Q: The target is an MmcQ/YjbR family DNA-binding protein from Vibrionaceae: MCDEESRVIRNEYIDYLLAKPCCEDSFPFGPEAHVFKVFNKMFALIGYRNEQLSITLKAAPEDVTFLTEEFTSIERGYHMNKKHWITITPSSDITVSMIEAWIDDSYSLVTSKLTKLEKSQIKK

The starting design is an 87-residue minibinder: GVSEKEVESMRKLIKPLSKIVRTLSEYADNAPALYFGVYWAADKLESDPEKAKEILERFFEIAERDLKYAFKELSEEDLEEIIRKLQ

The predicted pose of the binder on its target:
């Protein structure tokens, strides 16, 4: 039951991530680290920490500070830059829509640095 | 299995790689995957050295490509700053 629920929740977030324009996914280090990029720029990683599903996203430094102080289930990037990344362990205090909004924010942050040609491709 | 000699070699390799990829990840958005790989291998090195070896082997399989993409993102000023920080 718990393993099936975790798998369903993971698949929902994977589907949401893959729906982002020009998103490409890969498993550079095997099935335990699922990396999502847009024009080769990483904006998300789905993995496991202590056998629990984890979602790692880019965030502005002030948001990293705020979110990690507000939510015990959000930590500075696990195996990532501590200033620019957060790692979320989904919990009862964090809704699906909140995580999806943070995914949107990470994608927007990363795509803000794309070239004009690249930006035109994600708007189509 | 992984020998004690191999573990020591990985430990010596991980230390400088960690500094390099940490610095690069501040300037290039495709470097975070490399950062993740090195730090994950570091985390596993003592408790699960077979896993650490697997992670490092995969790291080197992708490193040339990902570093090439990182260089395309860097301005001359970024590169000068990175070189300064790595000294």
């Amino acid at each position: 039951m718990c393993d099936e629920e975790s798998r369903v929740i993971r698949n929902e977030y994977i589907d949401y991530l893959l729906a982002k324009p020009c998103c490409e996914d890969s498993f550079p280090f095997g099935p335990e680290a699922h990396v999502f990029k847009v024009f080769n720029k990483m904006f998300a990683l789905i993995g496991y920490r202590n056998e629990q599903l984890s979602i790692t996203l880019k965030a502005a430094p002030e948001d990293v500070t705020f979110l990690t102080e507000e939510f015990t289930s959000i930590e500075r990037g696990y195996h990532m830059n501590k200033k620019h990344w957060i790692t979320i362990t989904p919990s009862s205090d964090i809704t699906v829509s909140m995580i999806e909004a943070w995914i949107d924010d990470s994608y927007s942050l990363v795509t803000s640095k794309l070239t004009k040609l690249e930006k035109s491709q994600i708007k189509k | 299995g992984v020998s004690e000699k191999e573990v020591e070699s990985m430990r010596k390799l991980i230390k400088p790689l960690s500094k390099i990829v940490r610095t690069l990840s501040e300037y290039a958005d495709n470097a975070p995957a490399l950062y993740f790989g090195v730090y994950w291998a570091a985390d596993k090195l003592e408790s699960d050295p077979e896993k650490a070896k697997e992670i490092l082997e995969r790291f080197f399989e992708i490193a040339e490509r990902d570093l090439k993409y990182a260089f395309k993102e860097l301005s001359e000023e970024d590169l000068e700053e990175i070189i300064r920080k790595l000294q």

How does it sit on the target?

A: Every structure and outcome here is a computational prediction, not a measurement. The binder's second helix lays Tyr35, Phe36, Tyr39 and Trp40 across a surface that includes target Phe29, His79 and Met80. Binder Asp29 pairs its backbone with target Met42 and forms salt bridges with target Lys58 and Lys113. From the third helix, binder Lys51, Asp66 and Glu73 bridge to target Glu32, Lys37 and Lys41, respectively.

Q: That design is the running best to begin with. Does the binder swap p.Asp43Glu strengthen its hold on the target?

A: No, predicted binding stays roughly where it was. Binder Asp43, in the second helix, rests against target His79. The longer glutamate keeps that contact and hydrogen-bonds to target Tyr78 and His79, but the added bonds bring no evident benefit. Asp43 stays.

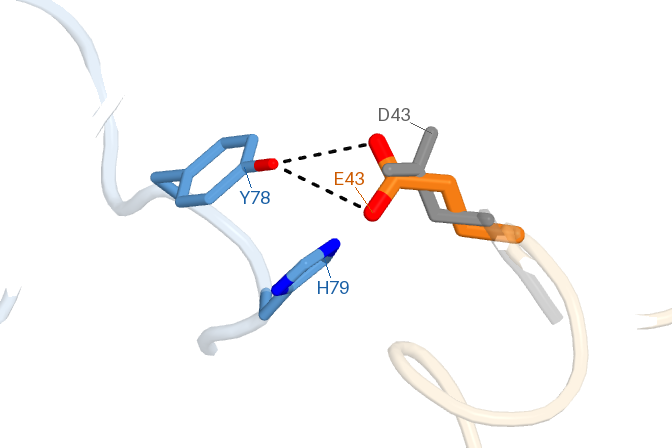
The p.Asp43Glu swap, with the old side chain in gray, the new one in orange, and target Tyr78 and His79 in blue. The close-ups each come from a single predicted structure, whose polar contacts are dashed; the text goes by what most predictions agree on, which may be fewer bonds.

Q: True or false: p.Glu26His + p.Gly37Trp would boost affinity for the target.

A: False; predicted affinity drops sharply. Binder Glu26, in the first helix, only grazes target Asn81, as binder Gly37, in the second, does target Phe29. The mutant cannot be placed reliably, so its contacts are unknown. Tryptophan may crowd a spot suited to glycine, but neither swap is tested alone.

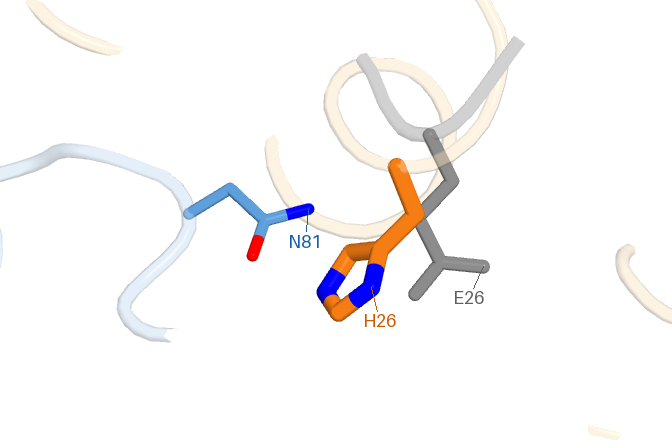
The p.Glu26His swap with target Asn81.

Q: State whether p.Trp40Leu + p.Tyr69Asn is favourable or unfavourable for binding.

A: Unfavourable, in the prediction. Binder Trp40 lies against target Phe29, Glu32 and His79, and binder Tyr69 against target Asn40. Replacing both rings with smaller groups plausibly costs contact surface, though the mutant has no trustworthy pose to confirm it.

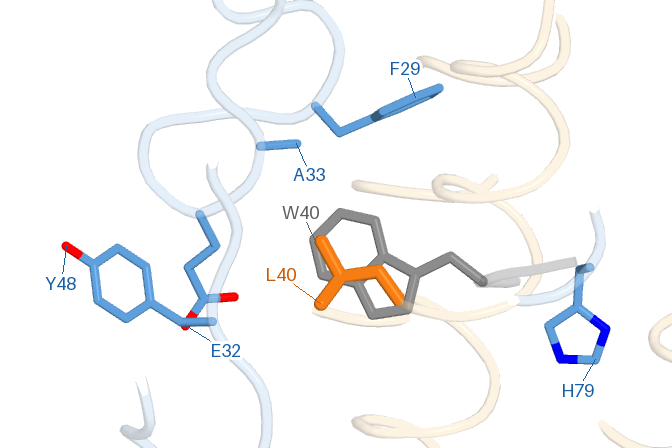
The p.Trp40Leu swap among target Phe29, Glu32, Ala33, Tyr48 and His79.

Q: Does the p.Tyr39Asp + p.Ile62Val mutant bind more tightly than the running best?

A: Yes, it is predicted to bind much more tightly. Binder Asp39 keeps the tyrosine's contact with target His79 and adds a hydrogen bond to it, a natural pairing for a carboxylate. In the third helix, binder Val62 meets target Pro28 as well as the Phe29 that isoleucine touched. Binder Tyr35 loses its hydrogen bond to the backbone of target Met80. Either swap could account for the gain, and both enter the running best.

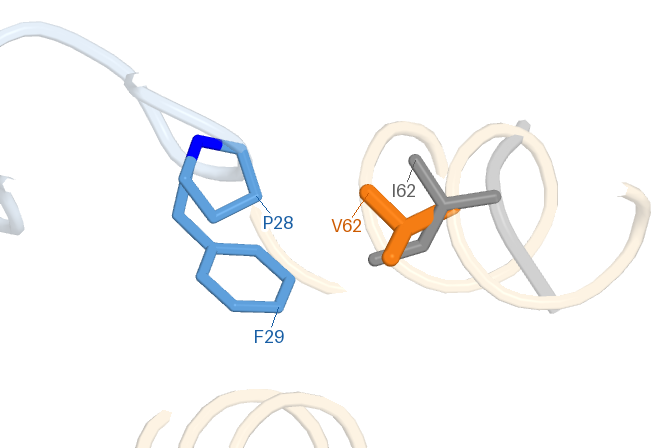
The p.Ile62Val swap beside target Pro28 and Phe29.

Q: Does p.Phe59Met strengthen the binder's hold?

A: No, modelled binding gets weaker. Binder Phe59, in the third helix, hardly reaches target Phe29. Methionine makes fuller contact, but binder Val62 loses target Pro28. The ring may help position its neighbours, and it stays.

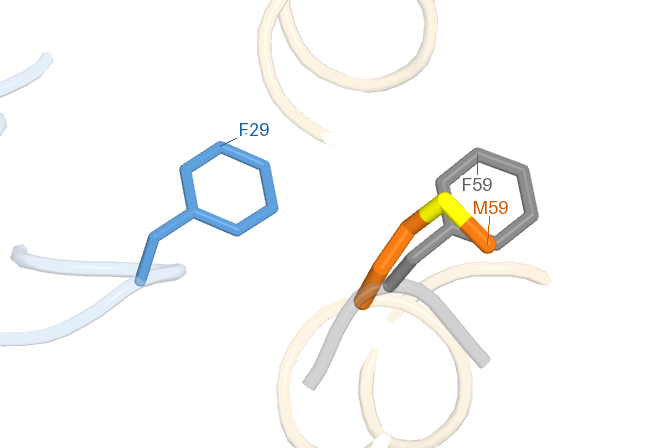
The p.Phe59Met swap with target Phe29.

Q: True or false: p.Pro32Ser would raise affinity.

A: True, predicted affinity rises substantially. Binder Pro32, early in the second helix, touches target Met42 and Trp85. Serine keeps only Met42, but binder Asn30 and Asp66 both gain hydrogen bonds to target Asn40. A small residue free of proline's backbone constraint may let this region settle better. Ser32 joins the running best.

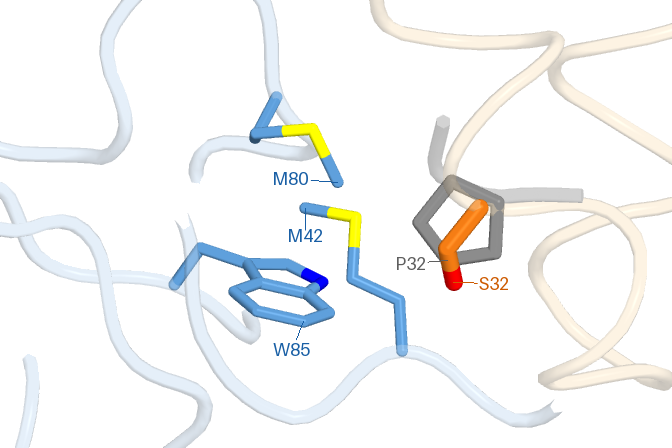
The p.Pro32Ser swap near target Met42, Met80 and Trp85.

Q: Is p.Asp66Glu favourable or unfavourable?

A: Unfavourable, as computed. Glutamate preserves binder Asp66's salt bridge to target Lys37 but loses its hydrogen bond to target Asn40, and binder Asn30 switches its own bond to that residue's backbone. With charge unchanged, the extra length seems to disturb the polar network in this setting.

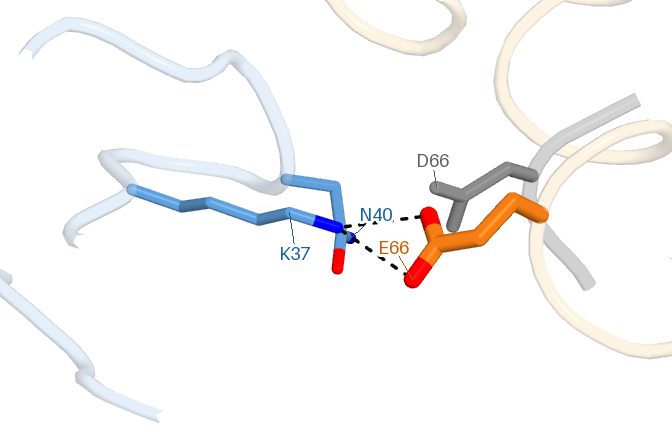
The p.Asp66Glu swap with target Lys37 and Asn40.

Q: Does the p.Arg58Val mutant bind more tightly than the running best?

A: No, less tightly, by prediction. Binder Arg58, in the third helix, leans on target Phe29. Valine reaches target Pro28 too, while binder Ile55 gains contact with target Phe29 and binder Arg65 hydrogen-bonds to target Asn40. These gains do not explain the decline.

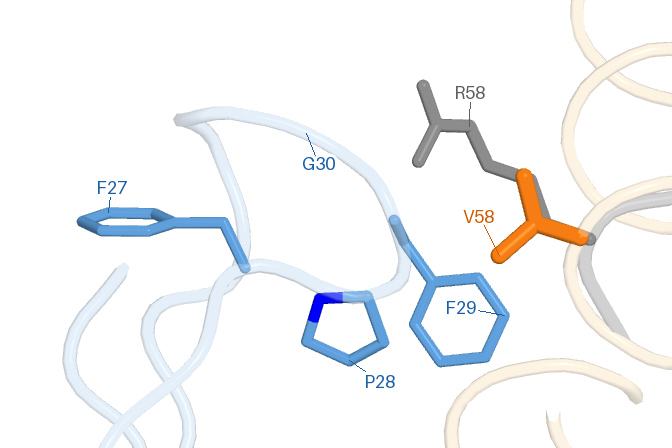
The p.Arg58Val swap beside target Phe27, Pro28, Phe29 and Gly30.

Q: Does p.Arg58Glu strengthen binding?

A: No, predicted binding is about the same. Glutamate touches target Phe29 as arginine does, and binder Arg65 again gains a hydrogen bond to target Asn40. Since the charge can be reversed, a flexible, helix-friendly side chain may be what matters, which would also fit the result with branched valine. Arg58 stays.

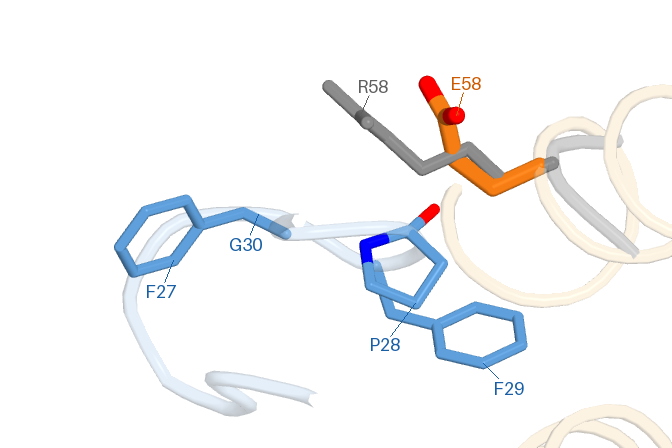
The p.Arg58Glu swap along the target stretch from Phe27 to Gly30.

Q: True or false: p.Asp66Ile would boost affinity.

A: False; computed affinity goes down. Isoleucine merely brushes target Lys37, giving up aspartate's salt bridge there and its hydrogen bond to target Asn40. Binder Asn30 also loses its bond to Asn40. A new contact between binder Phe59 and target Phe29 apparently cannot make up for putting a hydrocarbon in this polar site.

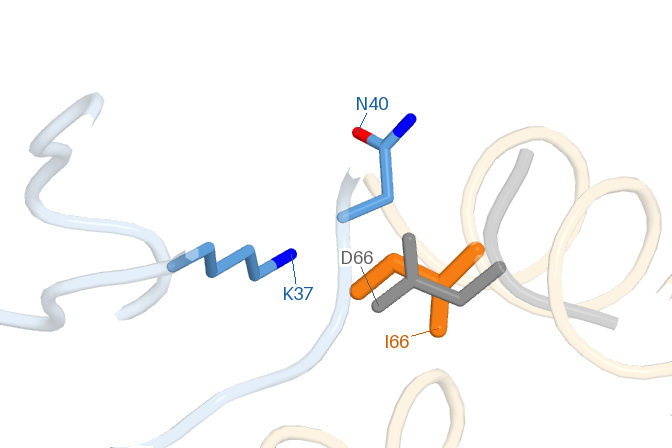
The p.Asp66Ile swap with target Lys37 and Asn40.

Q: State whether p.Gly37Trp + p.Asp43Asn is favourable or unfavourable.

A: Strongly unfavourable, in the model. Binder Trp37 presses against target Pro28 and Phe29, where glycine made little contact, and binder Asn43 still meets target His79. The binder gains polar contacts to target Asn81 and Lys83, but its Asn30, Phe36 and Trp40 lose their packing against target Asn40, Ala33 and Glu32, respectively. Both mutants containing Trp37 fare badly, which suggests crowding without isolating it as the cause.

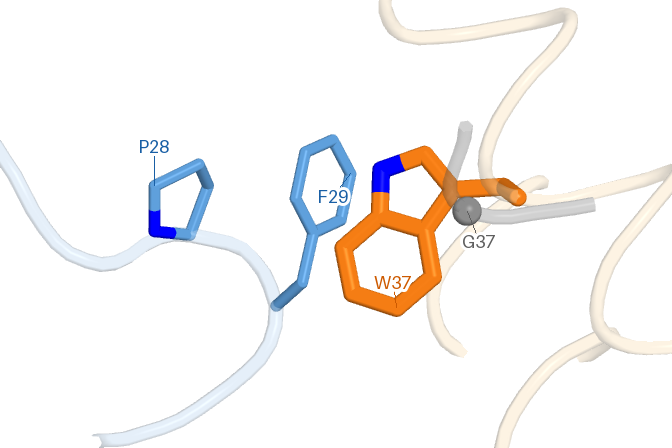
The p.Gly37Trp swap beside target Pro28 and Phe29.

Q: Does the p.Ser32Phe mutant bind more tightly than the running best?

A: No, it is expected to bind far less tightly. Binder Ser32 touches only target Met42, whereas phenylalanine also reaches target Thr56, Gly77, Tyr78, Lys82 and Trp85, and the binder moves. New contacts appear, including a salt bridge from binder Asp39 to target Arg49, but binder Asp29 leaves target Lys41 and binder Asn30 leaves target Asn40. The ring probably acts as a wedge.

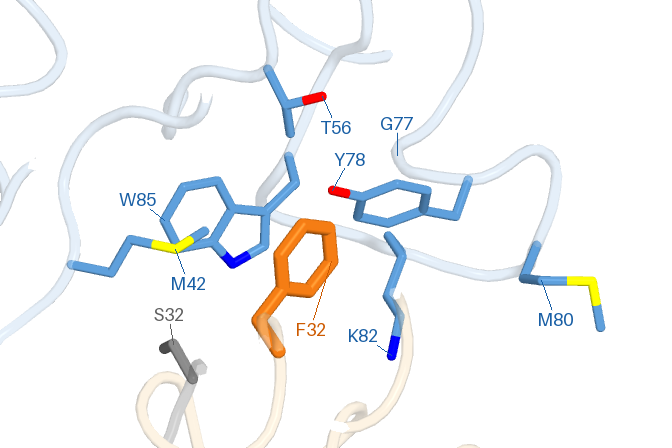
The p.Ser32Phe swap among target Met42, Thr56, Gly77, Tyr78, Met80, Lys82 and Trp85.

Q: Does p.Asp43Pro + p.Arg58Thr strengthen the binder's hold?

A: No, predicted binding weakens. Binder Pro43 nearly loses aspartate's contact with target His79, while binder Thr58 adds target Pro28 to Phe29. Among other changes, binder Asn30 keeps only a backbone bond to target Asn40, and binder Tyr35 parts from target Asn81. Proline and the branched threonine both tend to suit helices poorly, so either could be responsible.

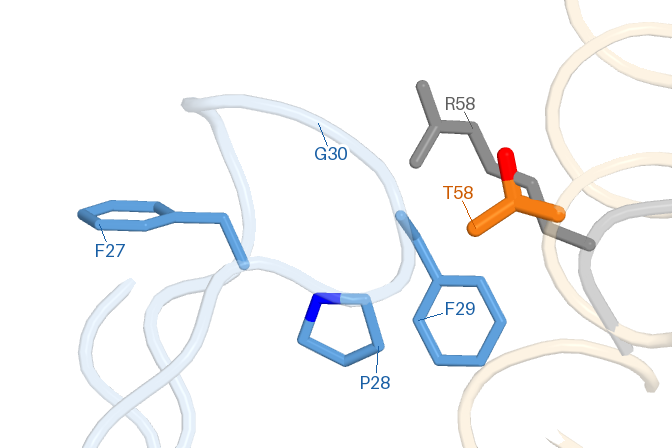
The p.Arg58Thr swap beside target Phe27, Pro28, Phe29 and Gly30.

Q: True or false: p.Lys51Arg would increase affinity.

A: False; modelled affinity stays level. Arginine retains lysine's salt bridge to target Glu32 and adds a hydrogen bond to the backbone of target Phe29, while binder Arg58 bonds to the backbone of target Phe27 and Pro28. Losses may offset this: binder Asn30 is left with only a backbone bond to target Asn40, and binder Tyr35 loses target Asn81. Lys51 stays.

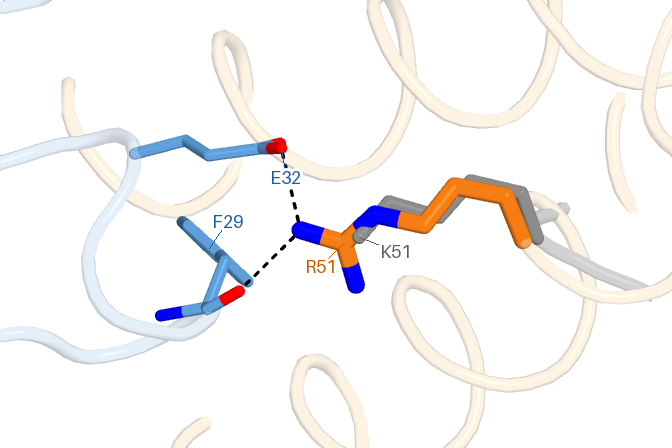
The p.Lys51Arg swap with target Phe29 and Glu32.

Q: Is p.Phe59Ile + p.Glu73Gln favourable or unfavourable?

A: The prediction is very unfavourable. In the running best, binder Phe59 skims target Phe29 and binder Glu73 rests against target Lys41. No dependable arrangement emerges for the mutant, so contacts cannot tell whether the lost ring, the lost charge or both are to blame.

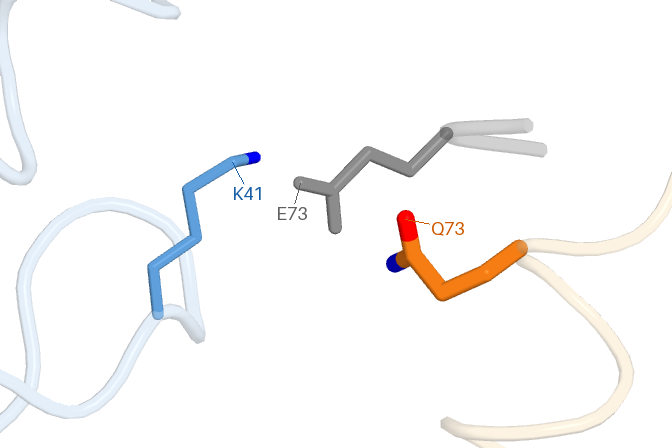
The p.Glu73Gln swap near target Lys41, with the mutant laid onto the earlier design's pose.

Q: Does the p.Asn30Ser mutant bind more tightly than the running best?

A: Yes, more tightly, as predicted. Binder Asn30, near the start of the second helix, sits against target Asn40 and hydrogen-bonds to it. Serine bonds to that residue's backbone instead. Asparagine makes such a bond in other mutants without an overall gain, so serine's smaller size may be what helps. Ser30 is carried forward.

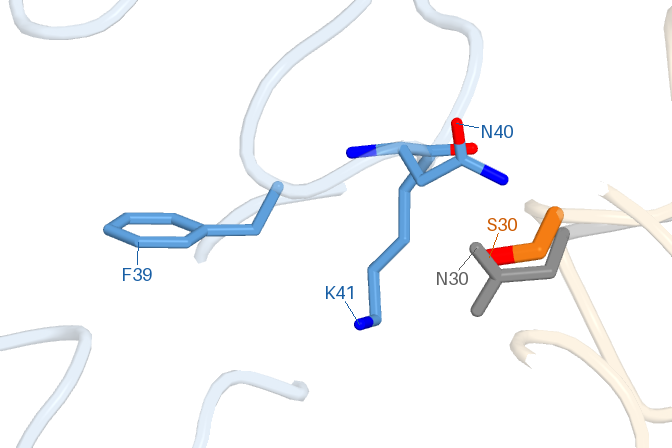
The p.Asn30Ser swap beside target Phe39, Asn40 and Lys41.

Q: Does p.Ala33Tyr strengthen binding?

A: No, computed binding gets weaker. Binder Ala33, in the second helix, lies just within reach of target Phe29, Lys37 and Met42. Tyrosine pushes against target Pro28, Phe29, Val35 and Lys37, while binder Tyr35 loses target Asn81 and binder Val62 loses target Phe29. The added bulk may displace its neighbours.

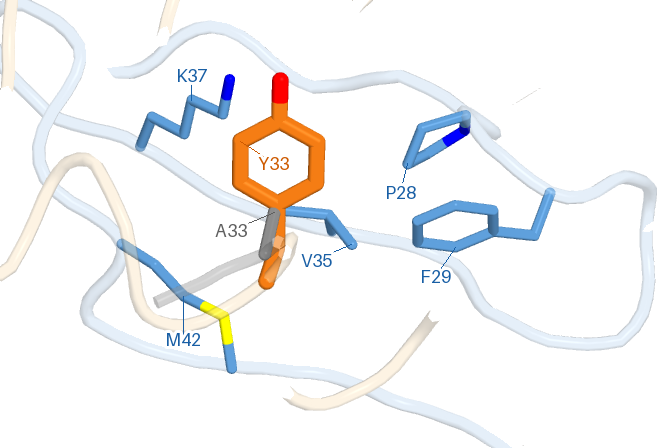
The p.Ala33Tyr swap among target Pro28, Phe29, Val35, Lys37 and Met42.

Q: True or false: p.Tyr69Arg would boost affinity.

A: False; predicted affinity holds level. At this third-helix position, arginine lies against target Asn40 as tyrosine does, so a long side chain seems able to replace the ring. Binder Arg58 gains target Pro28, and binder Val62 loses target Phe29. Tyr69 stays.

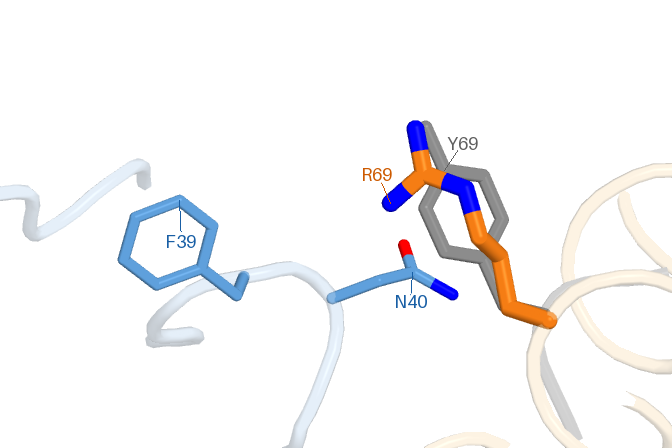
The p.Tyr69Arg swap with target Phe39 and Asn40.

Q: State whether p.Arg65Leu + p.Asp66Glu is favourable or unfavourable.

A: Neither; it looks neutral in the prediction. Binder Arg65 and Asp66 both hydrogen-bond to target Asn40 in the running best. Leu65 has no lasting target contact, Glu66 keeps only the salt bridge to target Lys37, and binder Val62 loses target Phe29. Removing a positive charge near target Lys37 might offset the cost seen earlier for Glu66, but the binder now also carries Ser30, so the cause is uncertain. Neither swap is kept.

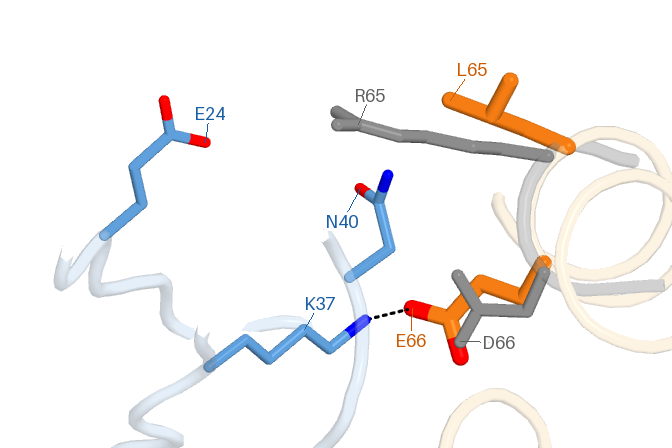
The p.Arg65Leu + p.Asp66Glu swaps with target Glu24, Lys37 and Asn40.

Q: Which design comes out best overall?

A: The one carrying p.Asn30Ser + p.Pro32Ser + p.Tyr39Asp + p.Ile62Val. It is predicted to bind far better than the start, with a confidently modelled interface. Its sequence is: GVSEKEVESMRKLIKPLSKIVRTLSEYADSASALYFGVDWAADKLESDPEKAKEILERFFEVAERDLKYAFKELSEEDLEEIIRKLQ

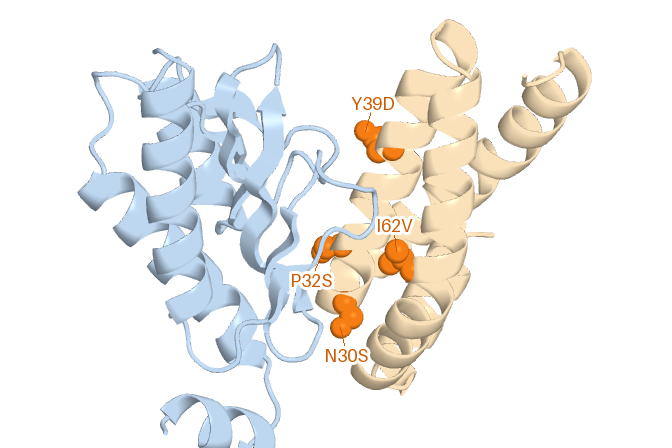
The whole final complex, with the target in pale blue, the binder in pale orange, and side chains that differ from the start as orange spheres.

Q: What does this target want from a binder?

A: The predictions favour an aromatic centre, with binder Tyr35, Phe36 and Trp40 covering the target loops around Phe29 and His79, although none is varied alone. Beside it they favour, as a pair, binder Asp39 bonding to target His79 and binder Val62 against target Pro28 and Phe29.

Around that centre they favour matching charges: binder Asp29 at target Lys58, lysine or arginine at binder position 51 facing target Glu32, and a carboxylate at binder position 66 facing target Lys37, preferably aspartate, which also bonds to target Asn40. Small residues do best along part of the binder's second helix, with serine at 30 and 32, alanine at 33 and probably glycine at 37. Binder positions 43 and 58 tolerate glutamate, and 69 tolerates arginine.

The predictions argue against large rings at binder positions 32, 33 and probably 37, a hydrophobic residue at 66, short branched side chains at 58, and replacing Phe59. Several mutants add contacts yet lose predicted affinity, so a new contact should be weighed against what it displaces.